Mutating a minibinder against a bacterial integron cassette protein

Target, a bacterial integron cassette protein: MKSLKRGKNTSKLEVTNISQHGFWILLSGKEYFLPFEKFPWFKNASIADLTNIKLLHKTHLYWPTLDVDLSTNIIENPENYKLIAS

Starting binder: MSALELLIRIVRRYVPDPVVRHLVRRFAERKYESVEDMRRYAKKLVTKLYQFGFMDESVAERIIREVEKASEESLERLRAEIKRILEEFEANQ

This is the structural model for those sequences.
């Protein structure tokens, strides 16, 4: 049986819920919702792709297998970044 | 100064920042299937640099417009110069 090392991360970054409408992440005690409508790169991603998430420097989230980079500010304020394309 | 030169200057200024290094390394080291693939990723790089606060929106829009019109030679030169900036920074660690 494989060890579940991601659940022991002290930064507490993990994907917590996935639905047909989007998915939730938990980062340092705060939950963020990423709707597929706003972030369409994730809609057809596998569970493995979505859960393969890294925290780079405080608020930089990186999904290696999807080549997606987002900040928590972008997730919370997607309407403020007109260059975000579906 | 041209908008591609402006991008190179921004990268050189901020290469000490590990977010910038992450973003530009992905662009410089990716194997591209076509010029259009490279153009798409150059625009993604500019967009991410803007979104993470390393340039303002009007600068990003200027650079994206030039990337859309850039020749293959100009894009390859951009990629090469970014790779050189990374190598110089890492050599001085």
């Amino acid at each position: 049986m494989k060890s579940l090392k991601r659940g022991k991360n002290t930064s507490k970054l993990e994907v917590t819920n996935i639905s047909q409408h989007g998915f939730w992440i938990l980062l340092s005690g705060k939950e963020y919702f990423l709707p597929f409508e706003k972030f369409p790169w994730f809609k057809n991603a596998s569970i493995a792709d979505l859960t393969n998430i890294k925290l780079l420097h405080k608020t930089h989230l990186y999904w290696p297998t999807l080549d997606v980079d987002l900040s928590t500010n972008i997730i919370e304020n997607p309407e403020n970044y007109k260059l975000i394309a579906s | 100064m041209s908008a591609l030169e402006l991008l190179i200057r921004i990268v050189r200024r901020y290469v000490p920042d590990p977010v910038v290094r992450h973003l530009v390394r992905r662009f410089a080291e990716r194997k591209y299937e076509s010029v259009e693939d490279m153009r798409r990723y150059a625009k993604k790089l500019v967009t991410k640099l803007y979104q993470f606060g390393f340039m303002d929106e009007s600068v990003a829009e200027r650079i994206i417009r030039e990337v859309e019109k850039a020749s293959e030679e100009s894009l390859e030169r951009l990629r090469a110069e970014i790779k050189r900036i990374l190598e110089e920074f890492e050599a001085n660690q």

All structures and binding outcomes here came from computational prediction, and none was measured experimentally.

Candidate 1. Lys44→Phe, in the binder's third helix, was predicted to be severely damaging. The lysine had formed a salt bridge with the target's Asp67, and without it the model could not place the binder reliably. An uncharged ring was probably a poor partner for that carboxylate.

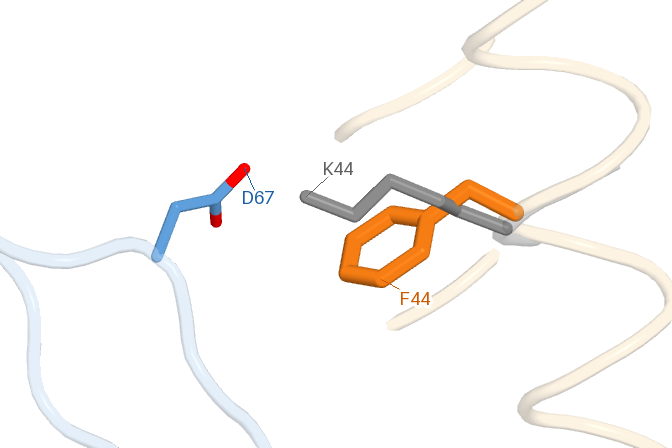
Lys44→Phe near target Asp67, with the old side chain gray, the new one orange and target residues blue. Throughout, dashed lines are the polar contacts of just the one model drawn; the text follows the consensus of the predictions, so the two can differ.

Candidate 2. Glu57→Tyr, in the fourth helix, improved predicted binding. The glutamate had rested against the target's Lys82 and paired with its charge. Tyrosine gave up the salt bridge but lay against both Lys82 and Leu83, suggesting that this loop rewarded a broad ring more than a complementary charge. The candidate became the current lead.

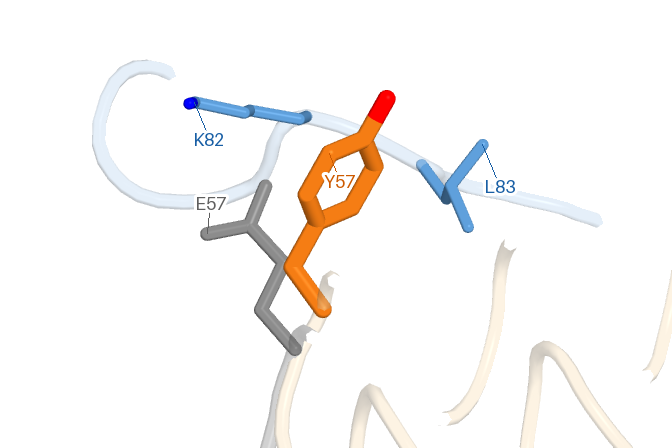
Glu57→Tyr with target Lys82 and Leu83.

Candidate 3. Tyr41→Lys, in the third helix, was predicted to be tolerated. Both side chains only grazed the target's Asp67, so the added charge found no firm partner. Elsewhere, the binder's Lys44 gained a hydrogen bond to the Asp67 backbone and its Gln51 reached target Tyr81, while its Thr47 lost touch with target Ile84 and Ala85. The mutation was not kept.

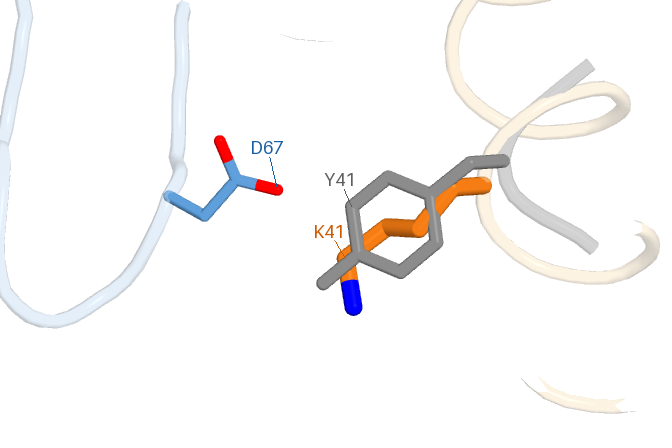
Tyr41→Lys with target Asp67.

Candidate 4. With Leu23→Ser, in the second helix, the binder was far less likely to bind, by the model. Leucine had leaned against Asp69, on a target strand, whereas the serine variant had no dependable docked position. A small polar group probably could not fill the same space.

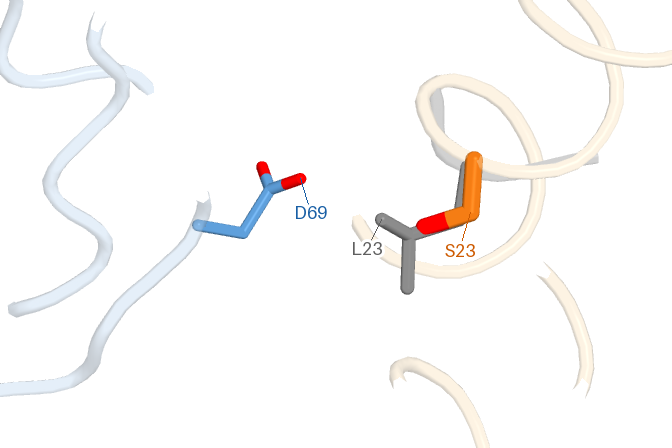
Leu23→Ser with target Asp69.

Candidate 5. Phe52→Gly, in the third helix, reduced predicted binding. The ring had covered the target's His60, Asp69, Leu70 and Ser71, and glycine, lacking a side chain, made no lasting contact. Other interactions went too, including the salt bridge from binder Lys44 to target Asp67, suggesting that the ring helped seat the wider interface.

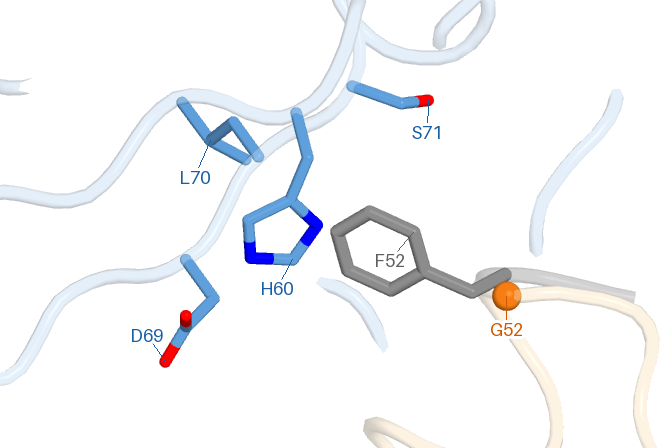
Phe52→Gly with target His60, Asp69, Leu70 and Ser71.

Candidate 6. Tyr41→Asn left predicted binding unchanged. Like the tyrosine, the smaller amide merely brushed the target's Asp67, so there was apparently little to lose in this lead. Tyrosine was retained.

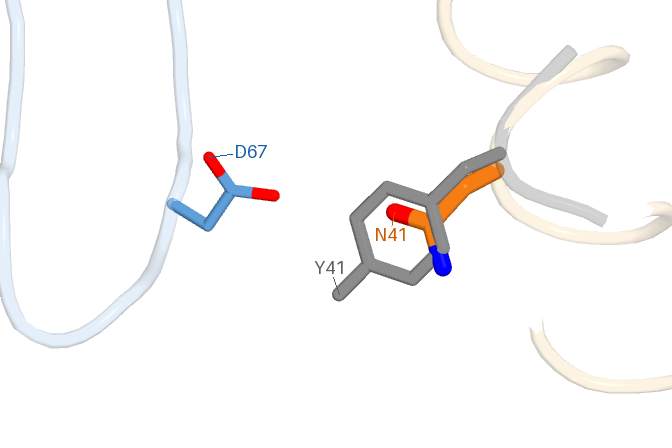
Tyr41→Asn with target Asp67.

Candidate 7. Val19→Ile, in the second helix, was tolerated in the prediction. Valine had touched the target's His57 and His60, while isoleucine touched only His57. The extra carbon brought no evident benefit, and the current lead stood.

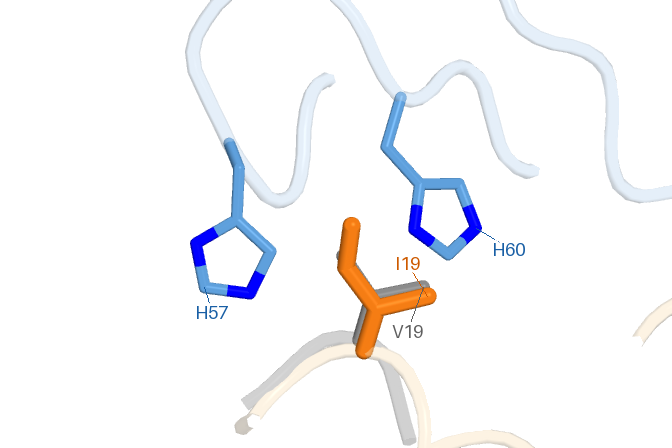
Val19→Ile with target His57 and His60.

Candidate 8. Tyr41→Met made the binder neither more nor less likely to bind, by the model. The flexible, nonpolar methionine stayed at the fringe of the target's Asp67, just as tyrosine had, and was not adopted.

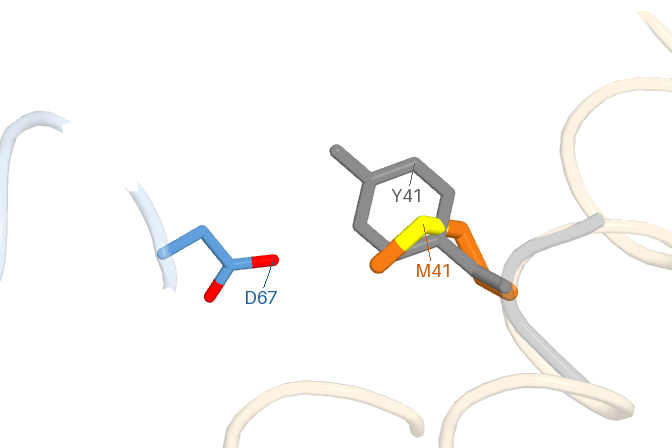
Tyr41→Met with target Asp67.

Candidate 9. Phe52→Lys sharply reduced predicted binding. The phenylalanine's seat on the target's His60, Asp69, Leu70 and Ser71 gave way to a complex that the model could not settle. Although Asp69 offered an opposite charge, the site seemed to need a flat, nonpolar group, and the cost of burying a charge might explain why lysine fared worse than glycine.

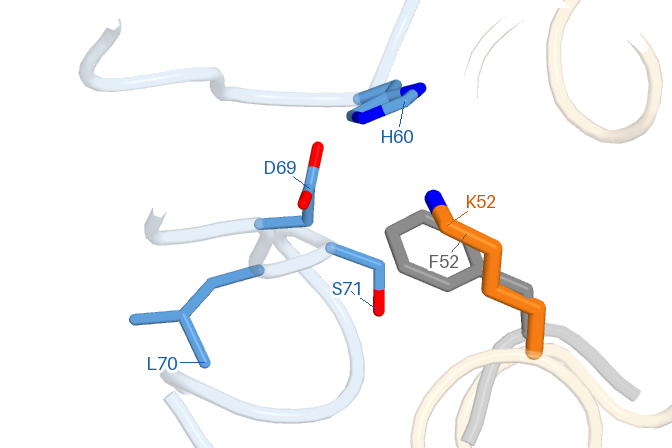
Phe52→Lys, laid onto the earlier design's pose, with target His60, Asp69, Leu70 and Ser71.

Candidate 10. Gln51→Leu, in the third helix, was predicted to be advantageous. Glutamine had contacted the target's Ile74 and Ile84 and hydrogen-bonded to the backbone of Ala85; leucine nestled against Tyr81 and Ile84 instead. A nonpolar side chain probably suited these hydrophobic neighbors well enough to offset that lost bond and another, between binder His22 and target Asp69. This became the current lead.

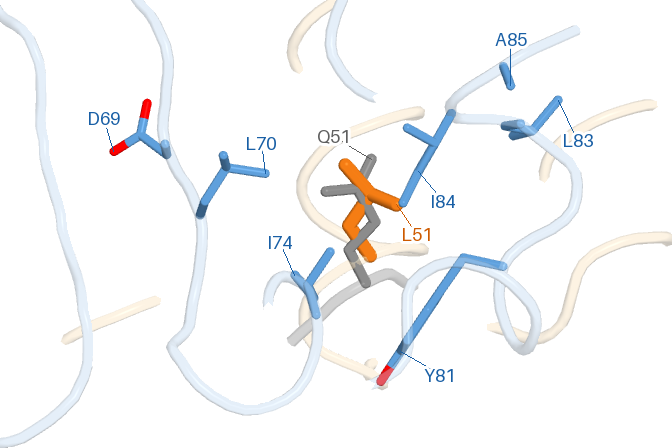
Gln51→Leu with target residues including Ile74, Tyr81, Ile84 and Ala85.

Candidate 11. Tyr41→Leu was predicted to be damaging. In the current lead the tyrosine now rested against the target's Asp67, and leucine did not maintain that contact. The binder's Arg30 gained a salt bridge to Asp67, and its His22 regained the hydrogen bond to target Asp69, without making up the difference. The ring may have mattered more here than in the earlier lead, where other replacements had been tolerated.

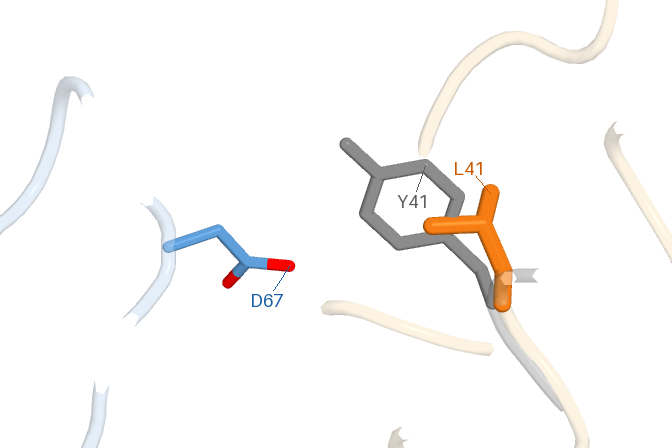
Tyr41→Leu with target Asp67.

Candidate 12. For Pro18→His, in the second helix, predicted binding was essentially unchanged. Histidine preserved the proline's contact with the target's His57 and added a hydrogen bond to it. Meanwhile, the binder's Thr47, Tyr50 and Tyr57 lost target Leu83, and new contacts formed with Ile84. With no net gain, proline stayed.

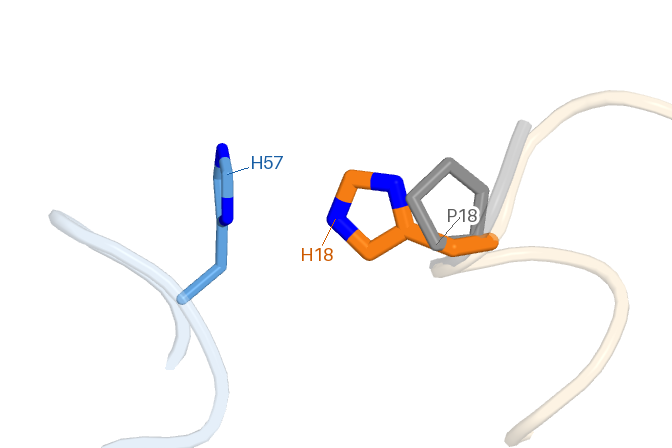
Pro18→His with target His57.

Candidate 13. Val19→Asn left the binder much less likely to bind, by the model. Valine now only skimmed the target's His57 and His60, whereas asparagine pressed against both and hydrogen-bonded to Thr59 and His60. Elsewhere, binder Tyr41 lost target Asp67, and contacts shifted from target Leu83 toward Ile84. These changes did not readily explain so large a setback.

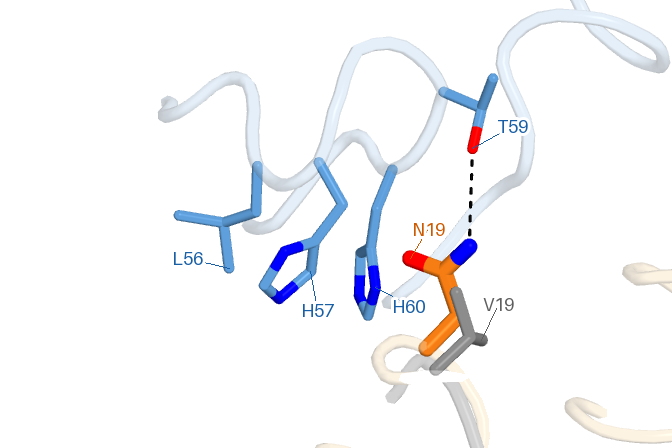
Val19→Asn with target Leu56, His57, Thr59 and His60.

Candidate 14. Val19→Ser made the binder more likely to bind, by the model. In place of valine's glancing contacts, serine sat against the target's His60 and hydrogen-bonded to it. The binder's Leu23, Leu51 and Phe52 also reached target His60, Trp41 and Ile74, respectively, although its His22 and Tyr41 lost contacts. Asparagine had bonded to His60 too, so serine's small size may have mattered as much as its hydroxyl. The candidate took over as the current lead.

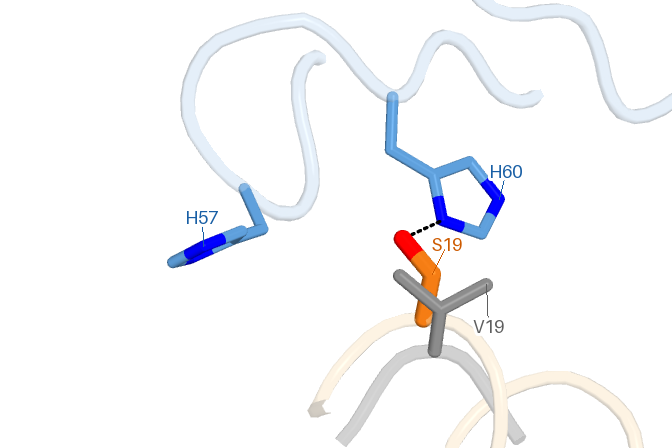
Val19→Ser with target His57 and His60.

Candidate 15. Leu23→Ile reduced predicted binding. Both isomers touched the target's His60 and Asp69, but binder Phe52 lost target Ile74, while binder His22 gained contacts with target His60, Tyr62 and Asp69. The contacts gave no clear explanation, though branching nearer the backbone may have altered the fit. Leucine was retained.

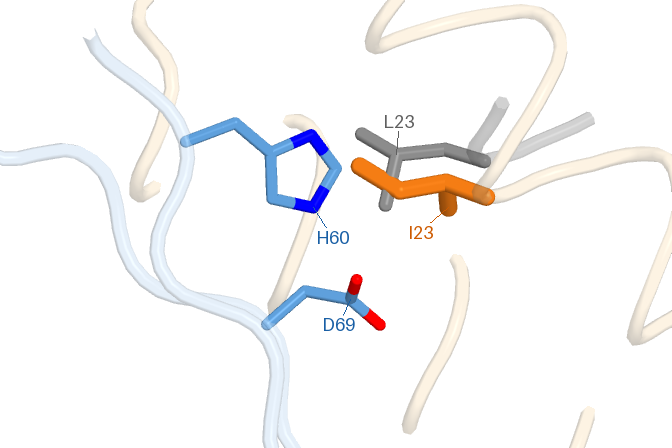
Leu23→Ile with target His60 and Asp69.

Candidate 16. Arg65→Ala, in the fourth helix, was predicted to be tolerated. Neither residue made sustained contact with the target, which probably explained why removing a long, charged side chain mattered so little. The mutation was not carried forward.

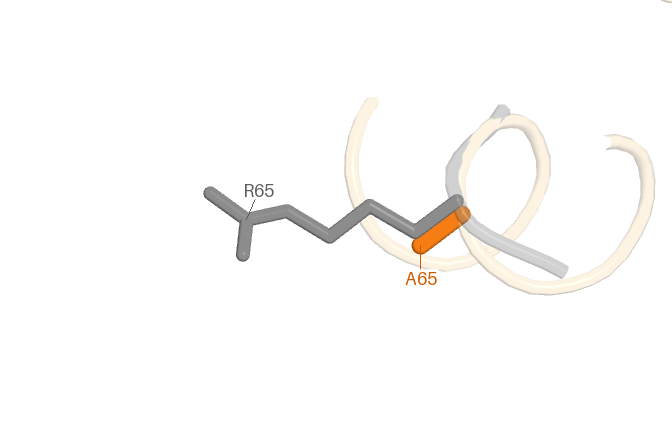
Arg65→Ala, with no target residue close enough to be drawn.

Candidate 17. With Lys44→Gln, predicted binding was reduced. The salt bridge to the target's Asp67 dwindled to a faint touch. Glutamine was long and polar but neutral, so this result, together with that for phenylalanine, pointed to the positive charge as the important feature. Lysine stayed.

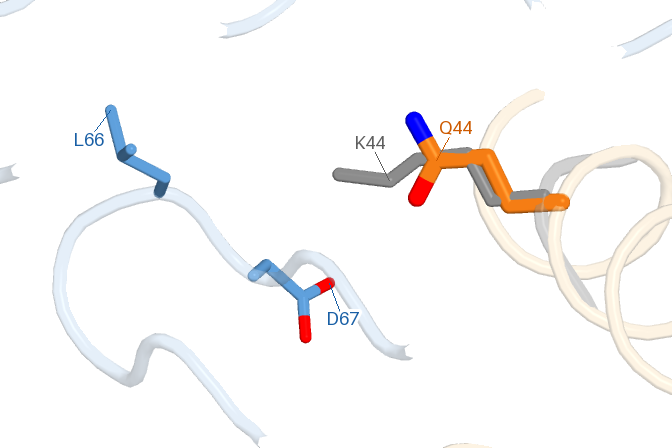
Lys44→Gln with target Leu66 and Asp67.

Candidate 18. His22→Ile, in the second helix, had no appreciable effect on predicted binding. Isoleucine maintained the histidine's contact with the target's Leu56 and also reached His60. The imidazole therefore seemed dispensable in the current lead, but replacing it brought no advantage, and it was kept.

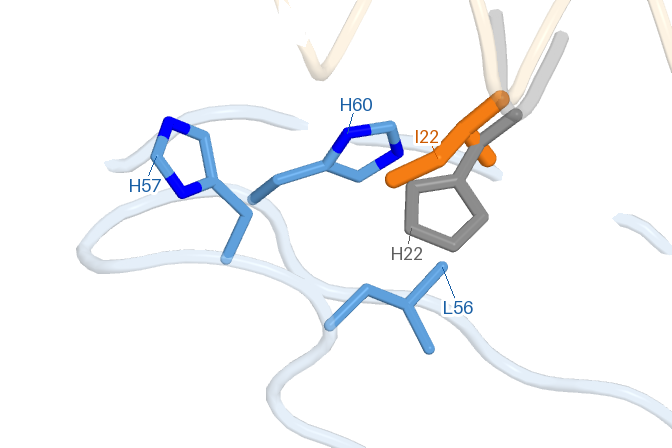
His22→Ile with target Leu56, His57 and His60.

Candidate 19. Thr47→Val, in the third helix, was tolerated by the model. Exchanging a hydroxyl for a methyl group turned a marginal contact with the target's Ile84 into closer packing. The gain was apparently too small to matter, and the mutation was not adopted.

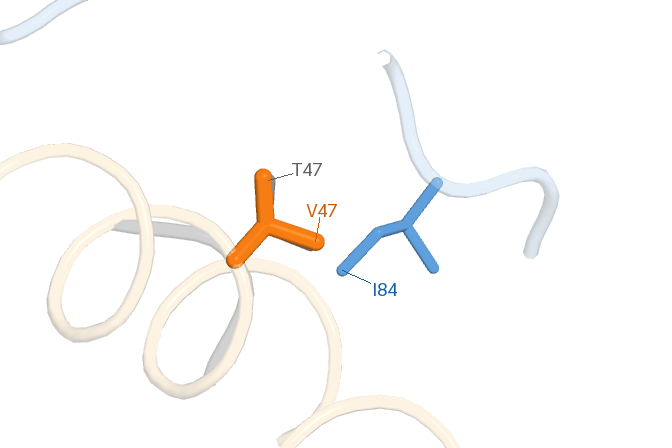
Thr47→Val with target Ile84.

The best design overall was candidate 14, which carried Glu57→Tyr, Gln51→Leu and Val19→Ser. It was far more likely to bind than the starting binder, by the model, and its interface was predicted with confidence.

Final binder: MSALELLIRIVRRYVPDPSVRHLVRRFAERKYESVEDMRRYAKKLVTKLYLFGFMDYSVAERIIREVEKASEESLERLRAEIKRILEEFEANQ

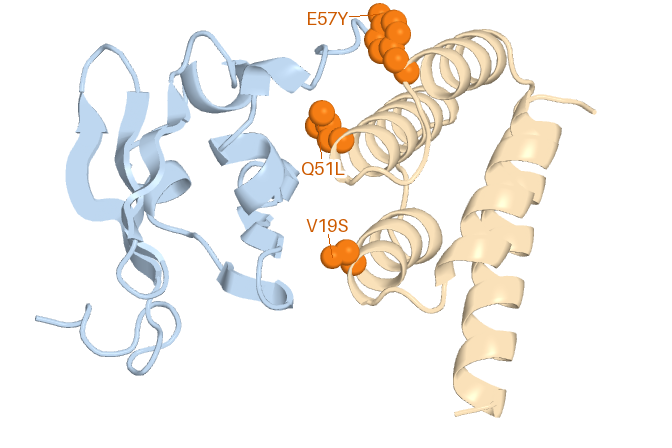
The final complex, with the target pale blue, the binder pale orange and the side chains that differ from the start as orange spheres.

Against this target, the predictions favored positive charge facing the acidic strand residues Asp67 and Asp69. The binder's Lys44 paired with Asp67, and neither neutral replacement sufficed. Its Arg26 and Lys48 formed salt bridges with both aspartates, although they were never varied.

The predictions also favored well-fitted nonpolar and aromatic groups on the binder: Phe52 across the target's strands at His60 and Asp69 to Ser71, Leu23 against His60 and Asp69, Leu51 against Trp41 and Tyr81, and Tyr57 along the loop bearing Lys82 and Ile84. At binder position 19, beside target His60, they preferred a small hydrogen-bonding serine.

The binder substitutions to avoid, by the model, were glycine or lysine at 52, serine or isoleucine at 23, phenylalanine or glutamine at 44, asparagine at 19 and leucine at 41. Positions 18, 22, 47 and 65 each accepted the one alternative tried. Extra hydrogen bonds alone did not ensure better predicted binding, which appeared to depend on side chains of the right size and shape.